# Minibinder substitutions against an MFS transporter

The target is an MFS transporter from Pseudomonadota, or possibly one domain of it.

Target sequence: MGTAFEGVSTMNGPPPVDAAAFKNGMRRLAGAVCILTVRKGGMRAGLTATAVMSVSAQPPRLMVCMNRGVFAHDLLEVGGPLCVNVLGADSLGDARRFAGMVDGVIGDERFRRGAWRDGEAGAPVLDDALAAFECRVVEMIPASSHTMVLCEVVGLRTPGADEAAGRSGQPLVYFDGRFASIGEL

Starting binder: GSEFYEITEKEFKELRAFYDKNGIKDKNSNDNFLQWSLITKEGEKLRVYLYKIDGKYYLLIAIA

The predicted pose of the binder on its target:
């Protein structure tokens, strides 16, 4: 016999699906590939991610979801910088490096290739990103294995035609365990 | 939370030796970026990072 507070039941409803089923289902959700970058003091870090969501335009806010087990998470702080670097298809090499798919390339070495610059808001910015959202962390909300990071966008880079010369302009997408891009229907 | 410190080269070497003895080193460590895991008496998992970049040395301690 379970005990509930008056008027509240915490024991009803179907159980959650198992993790394997959940992960398999999430593979079907195509995601724009980004690199999330952060800085704390002289240390910088980043990770490849698809868990980026628009929250509002006024104020300009987005949410990212970051695994608590990665180095980049340990650099996060409220008031600290975070950049969402939206990747084009030509940046597959950057995506693989920041996903840990290149053996022996760790820590700051991940920034030693690619067009990385110090952003005005403090986090690293990829010059040839399709868009770079330079943010300040507003709130960090624990969510199981991850932290939901609410960010306010304080700077935005979208390369003009001259800056994008020689790039396809197509997004890098992750779907069903594979990197891909898009085509017109 | 995390605690962040800029440290000396001497402290970097001493801390590396200490954590190599007392922590579980992440296999993805090198001479410029080292990571260990430790568990406190209270059962809290700590991650410890030693970081060398551009002639400067840093220590970061994070509760996992």
């Amino acid at each position: 016999m379970g005990t509930a507070f008056e008027g509240v039941s915490t024991m009803n409803g179907p159980p959650p699906v198992d993790a394997a089923a959940f992960k398999n289902g999430m593979r079907r959700l195509a995601g724009a590939v980004c690199i999330l970058t952060v800085r704390k003091g002289g240390m910088r870090a980043g990770l490849t991610a698809t868990a980026v969501m628009s929250v509002s335009a006024q104020p300009p806010r987005l949410m990212v979801c970051m695994n608590r087990g990665v180095f980049a998470h340990d650099l996060l702080e409220v008031g600290g910088p975070l950049c969402v670097n939206v990747l084009g298809a030509d940046s597959l090499g950057d995506a693989r490096r920041f996903a840990g798919m290149v053996d022996g390339v760790i820590g700051d070495e991940r920034f030693r290739r690619g067009a990385w610059r110090d952003g005005e808001a403090g986090a690293p910015v990829l010059d040839d990103a399709l868009a770079a959202f330079e943010c300040r962390v507003v709130e960090m909300i624990p969510a199981s294995s991850h932290t939901m990071v609410l960010c306010e966008v304080v700077g935005l880079r979208t390369p003009g035609a001259d800056e994008a010369a020689g790039r396809s302009g197509q997004p890098l997408v992750y779907f069903d365990g594979r990197f891909a891009s898009i085509g017109e229907l | 939370g995390s605690e962040f410190y800029e440290i000396t080269e001497k402290e970097f070497k001493e801390l590396r030796a200490f954590y190599d003895k007392n922590g579980i080193k992440d296999k993805n460590s090198n001479d410029n970026f080292l990571q260990w895991s430790l568990i406190t008496k209270e059962g809290e998992k700590l991650r410890v990072y030693l970081y060398k970049i551009d002639g400067k040395y840093y220590l970061l301690i994070a509760i996992a």

All structures and binding outcomes here come from predictions of the interface, and none has been checked by experiment.

## Leu60 to Asp

Problem: The starting binder is the first baseline, and its Leu60 rests against the target's Met43 and Asp74. What happens with Asp there?

Solution: The variant underperforms badly in silico, with no reliable binding pose. The substitution probably sacrifices hydrophobic packing while putting a negative charge beside another.

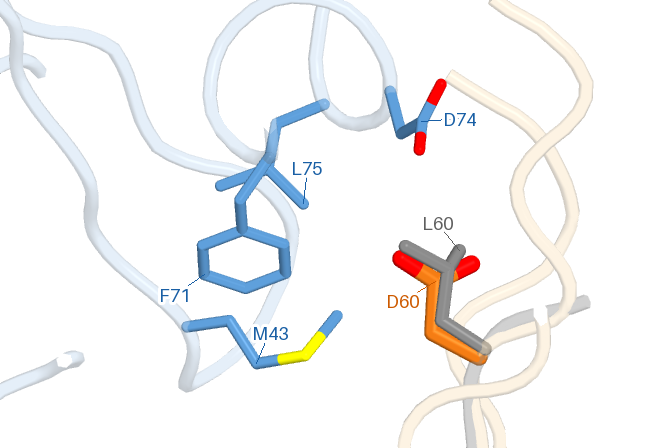
Leu60 to Asp, overlaid on the earlier pose, with the old side chain gray, the new one orange, and target Met43, Phe71, Asp74 and Leu75 blue. The close-ups each come from a single predicted structure, whose polar contacts are dashed; the description keeps to bonds found in a majority of the models.

## Arg47 to His

Problem: Binder Arg47 forms a salt bridge with target Asp74 and hydrogen bonds to the backbone of target Arg68. How does His compare?

Solution: It is predicted to weaken binding greatly, and the binder's placement becomes uncertain. Shorter and mostly neutral, histidine likely cannot replace either interaction.

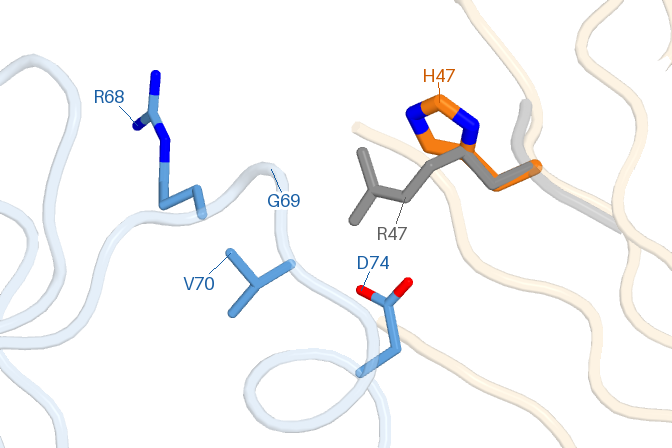
Arg47 to His, overlaid on the earlier pose, near target Arg68 and Asp74.

## Leu60 to Phe

Problem: What if binder Leu60, against target Met43 and Asp74, becomes Phe?

Solution: The predicted effect is negative, and no dependable pose emerges. Phenylalanine keeps the hydrophobic character, so size or shape seems to matter too.

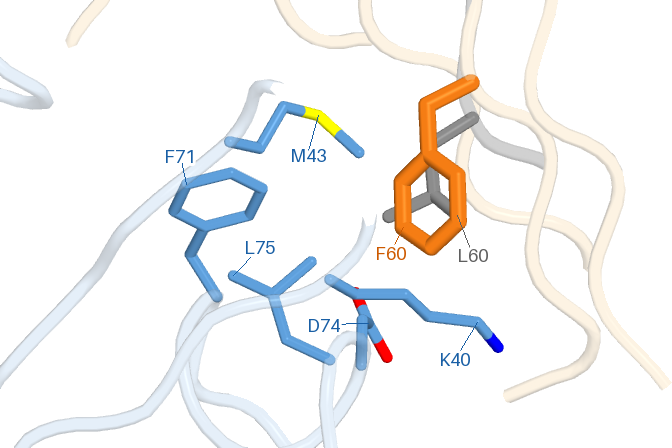
Leu60 to Phe among target Met43, Phe71, Asp74 and Leu75.

## Asn28 to Asp

Problem: Asn28, in a binder loop, touches target Ile106. Does the charge of Asp matter here?

Solution: The predicted effect is neutral, so the baseline stays. Asp28 still touches Ile106, plausibly because its shape is so similar, and binder Ser2 adds a backbone hydrogen bond to target Lys40.

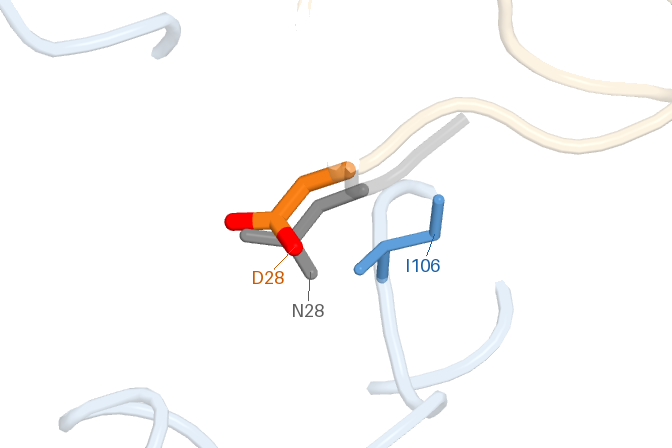
Asn28 to Asp beside target Ile106.

## Tyr49 to Trp

Problem: On the binder's third strand, Tyr49 lies against target Phe71 and Asp74, hydrogen bonding to the latter. What does Trp do?

Solution: It underperforms by a wide margin in silico and leaves the binding mode unresolved. The larger ring may fit poorly, and it lacks tyrosine's hydroxyl.

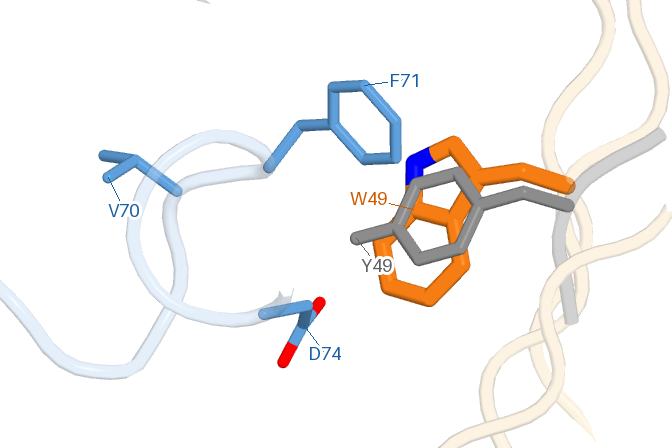
Tyr49 to Trp with target Val70, Phe71 and Asp74.

## Phe33 to Trp

Problem: Phe33, on the binder's second strand, covers target Phe71, Ile106 and Gly107. How does Trp fare on this patch?

Solution: The substitution is predicted to weaken binding. There is no trustworthy pose to inspect, so crowding by the larger ring is only a guess.

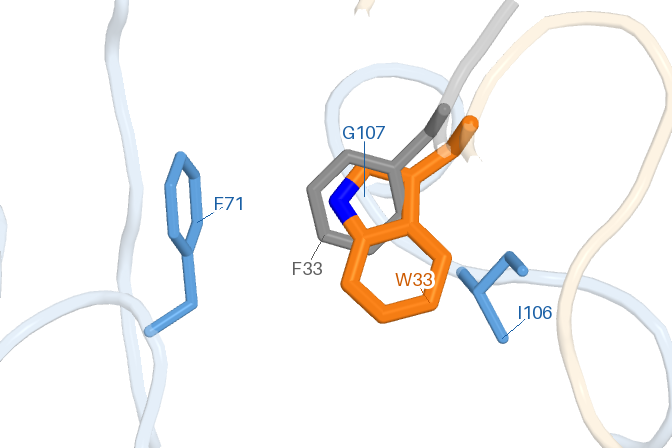
Phe33 to Trp near target Phe71, Ile106 and Gly107.

## Gln35 to Arg

Problem: Further along that strand, binder Gln35 makes no lasting contact with the target. What changes with Arg?

Solution: This variant outperforms the baseline in silico and replaces it. Arg35 hydrogen bonds to the backbone of target Gly69, and binder Leu60 now meets target Phe71. Arginine's length probably brings a backbone carbonyl within reach.

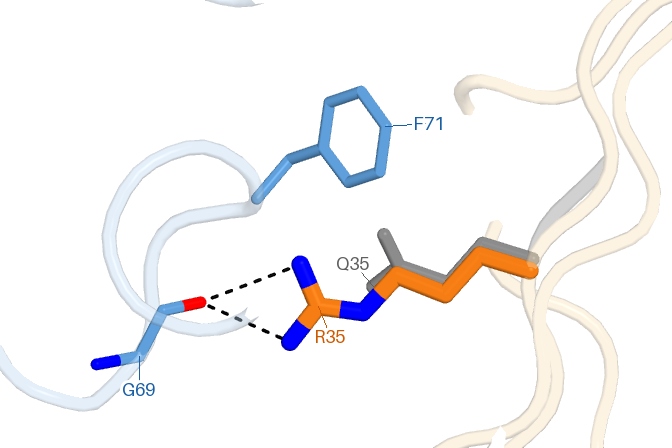
Gln35 to Arg with target Gly69 and Phe71.

## Arg35 to Met

Problem: Binder Arg35 bonds to the target backbone at Gly69. What happens with Met, another long, flexible residue?

Solution: The predicted effect is negative, and Arg35 stays. Met35 finds no stable contact, which suggests that length needs to come with a hydrogen bond donor.

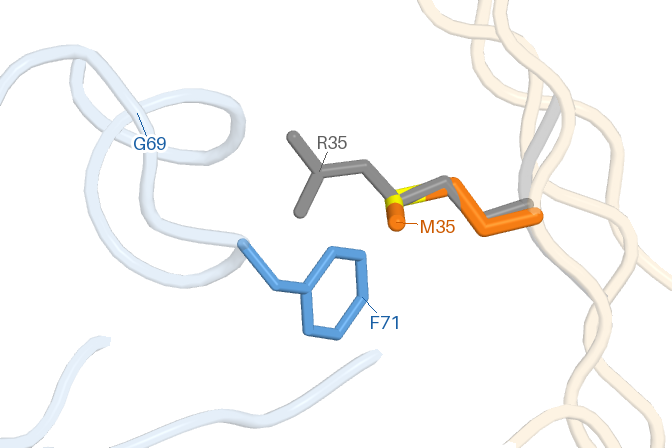
Arg35 to Met with target Gly69 and Phe71.

## Tyr49 to Trp, alongside Arg35

Problem: Binder Tyr49 contacts target Phe71 and Asp74. Does Trp behave differently now that the baseline carries Arg35?

Solution: Again it is predicted to weaken binding sharply, and the binder cannot be placed reliably. The repeat supports a need for tyrosine's shape, its bond to Asp74, or both.

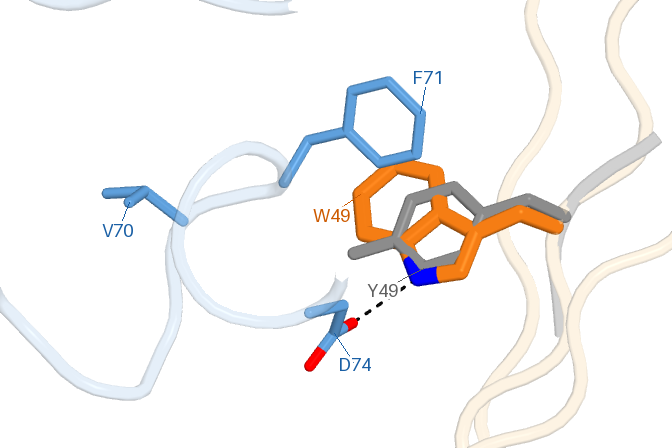
Tyr49 to Trp near target Val70, Phe71 and Asp74.

## Arg47 to Tyr

Problem: Binder Arg47, on the third strand, engages the target's Asp74 and Arg68 backbone. How does Tyr serve there?

Solution: It underperforms in silico. Tyr47 only grazes Asp74, although binder Asn28 gains contact with target Ile106. As with histidine, losing the salt bridge and backbone bond is the likely cost.

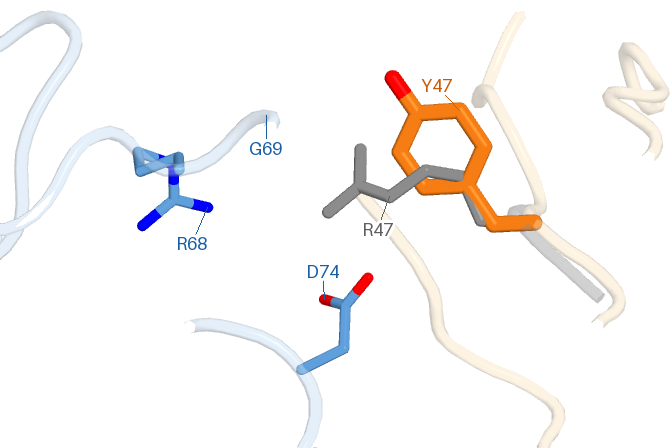
Arg47 to Tyr with target Arg68, Gly69 and Asp74.

## Phe4 to Val

Problem: Phe4, on the binder's first strand, lies across target Lys40, Gly41 and Met43. What does the smaller Val do?

Solution: It is predicted to strengthen binding and joins the baseline. Val4 keeps Lys40 and Met43 but gives up Gly41. Binder Ser2 gains a backbone hydrogen bond to Lys40, binder Tyr51 settles against target Asp108, and binder Leu60 leaves target Asp74. The benefit may come from this wider adjustment.

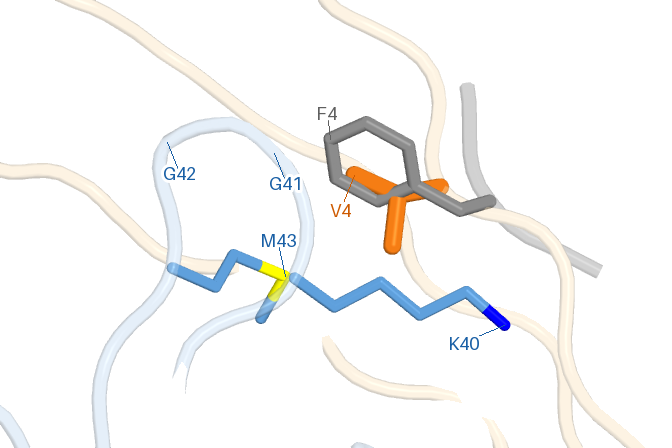
Phe4 to Val beside target Lys40, Gly41, Gly42 and Met43.

## Tyr51 to Arg

Problem: Tyr51, on the binder's third strand, touches target Met43, Phe71 and Asp108, hydrogen bonding to Asp108 and the target's Arg44 backbone. How does Arg compare?

Solution: The predicted effect is strongly negative. Arg51 keeps Met43 and Phe71 but forms no salt bridge with Asp108. The hydrogen bonds vanish without replacement, which may explain the drop.

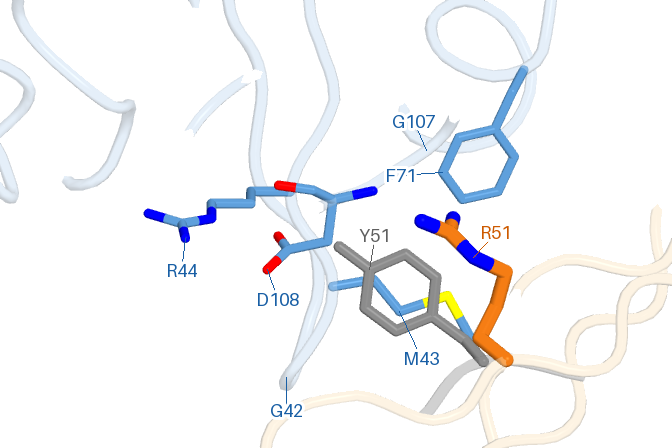
Tyr51 to Arg among target Met43, Arg44, Phe71 and Asp108.

## Val4 to Leu

Problem: Binder Val4 touches target Lys40 and Met43. What follows from lengthening it to Leu?

Solution: Leucine outperforms valine in silico and is carried forward. It keeps those contacts and recovers target Gly41, perhaps fitting this turn more closely.

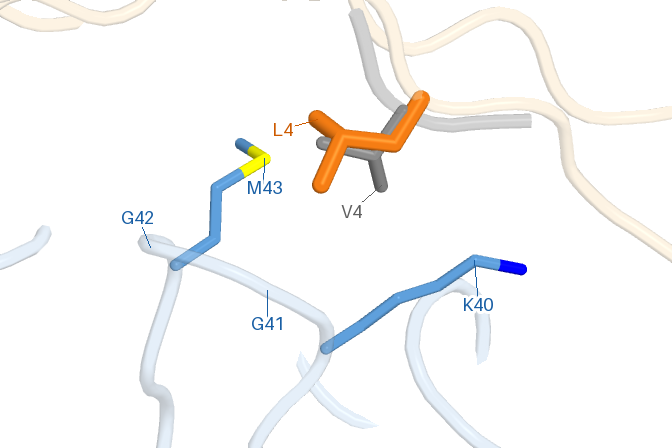
Val4 to Leu beside target Lys40, Gly41, Gly42 and Met43.

## Ile63 to Pro

Problem: Ile63, on the binder's fourth strand, has no consistent target partner. What does Pro do there?

Solution: Predicted binding is essentially unchanged, and Ile63 stays. Pro63 merely brushes target Asp74. Proline often disrupts strands, but may be tolerated this near the chain's end.

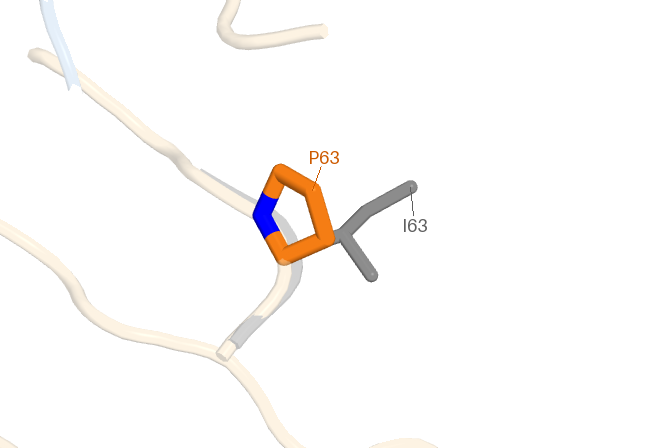
Ile63 to Pro, with no target residue near enough to show.

## Phe33 to Asn

Problem: Binder Phe33 sits against target Phe71, Ile106 and Gly107. What if it becomes the small, polar Asn?

Solution: The variant ties in silico, leaving the baseline in place. Asn33 keeps Ile106 and hydrogen bonds to target Glu109, possibly offsetting the lost packing. Meanwhile binder Tyr51 gains contact with Gly107 and loses its bond to target Asp108.

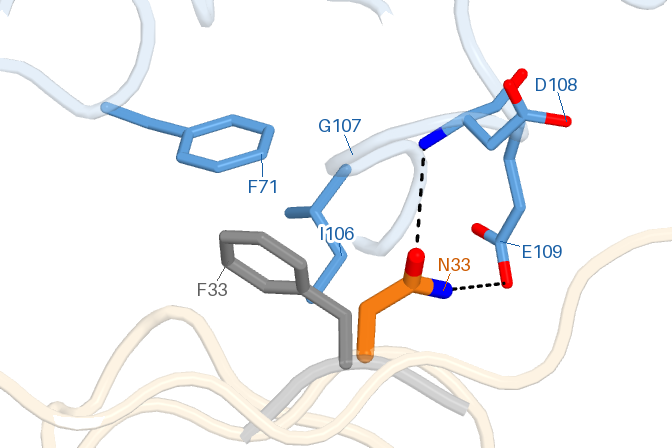
Phe33 to Asn near target Phe71, Ile106, Gly107 and Glu109.

## Tyr51 to Glu

Problem: In the baseline, binder Tyr51 touches target Met43 and Phe71 and hydrogen bonds to the target's Asp108 and Arg44 backbone. How does Glu fare?

Solution: The predicted effect is strongly positive, and Glu51 enters the baseline. It keeps Met43 and hydrogen bonds to the backbone of Asp108. A carboxylate is a good partner for a backbone NH, which could explain why glutamate suits this spot and arginine does not. The contacts alone do not explain so large a gain.

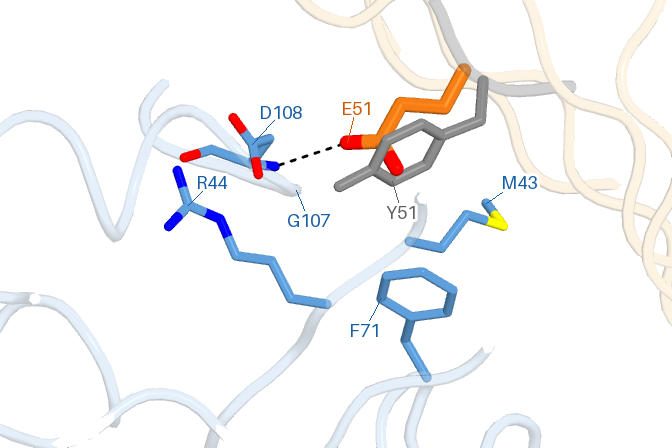
Tyr51 to Glu among target Met43, Arg44, Phe71 and Asp108.

## Ser2 to Asn

Problem: Binder Ser2 has a backbone hydrogen bond with target Lys40 and also bonds to the backbone of target Asp74. Does Asn change anything?

Solution: The predicted effect is neutral, and Ser2 stays. Asn2 makes the same bonds, so either small polar residue appears adequate.

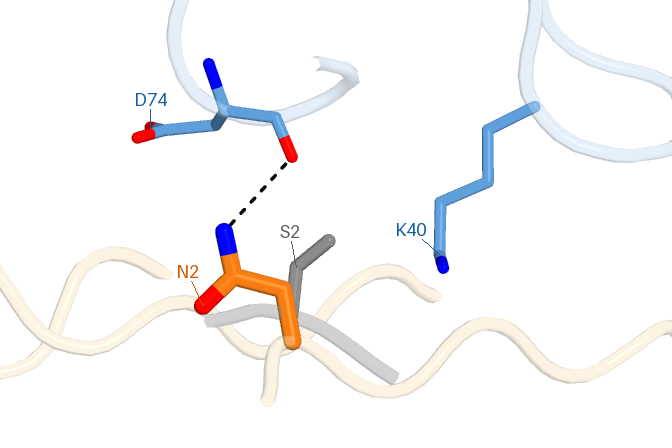
Ser2 to Asn with target Lys40 and Asp74.

## Leu4 to Phe

Problem: Binder Leu4 contacts target Lys40, Gly41 and Met43. What happens when Phe returns?

Solution: The two perform about equally in silico, so Leu4 remains. Phe4 keeps those contacts and adds target Gly42. Earlier steps favored aliphatic residues here, so the preference may depend on the rest of the binder, which now includes Glu51.

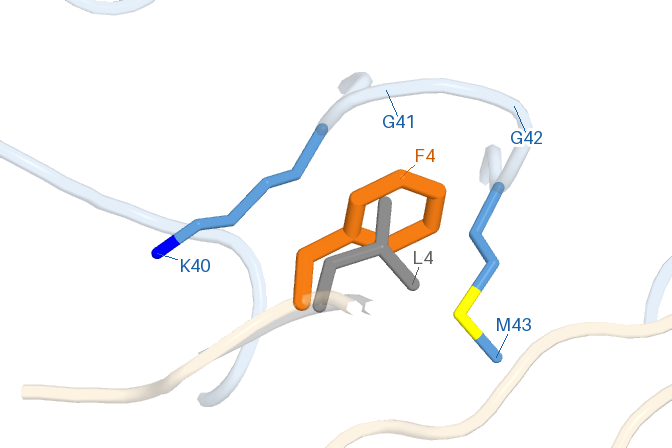
Leu4 to Phe beside target Lys40, Gly41, Gly42 and Met43.

## The resulting design

The best design in the series combines Phe4 to Leu, Gln35 to Arg and Tyr51 to Glu, and it far outperforms the start in silico.

Final binder: GSELYEITEKEFKELRAFYDKNGIKDKNSNDNFLRWSLITKEGEKLRVYLEKIDGKYYLLIAIA

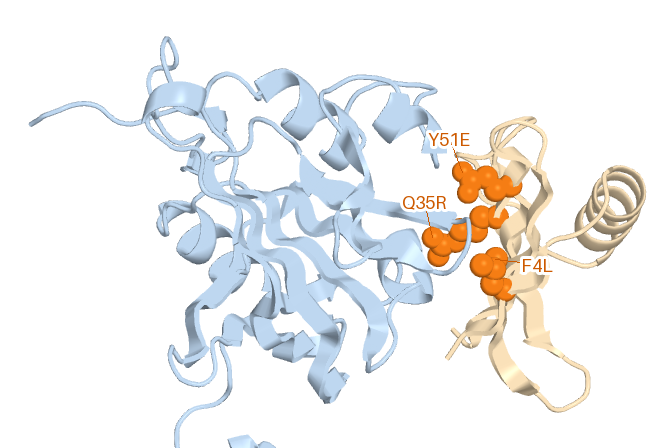
The final complex, with the target pale blue, the binder pale orange, and binder Leu4, Arg35 and Glu51 as orange spheres.

## What this target wants

The predictions favor a binder that surrounds target Asp74 with a salt bridge from Arg47, a hydrogen bond from Tyr49 and a medium-sized hydrophobic side chain, Leu60. They also favor side chains that reach the target's backbone: a long donor, Arg35, for target Gly69, and an acceptor, Glu51, for target Asp108.

Around these, binder Leu4 and Tyr58 cover the region of target Met43, and binder Asp54 pairs with target Arg112, though no step varies positions 54 or 58. Position 4 suits a hydrophobic residue, position 33 accepts Phe or Asn, and positions 2, 28 and 63 tolerate the substitutions tried.

On the binder, the predictions argue against larger rings at 33 and 49, Asp or Phe at 60, Arg at 51, and giving up the arginines at 35 and 47.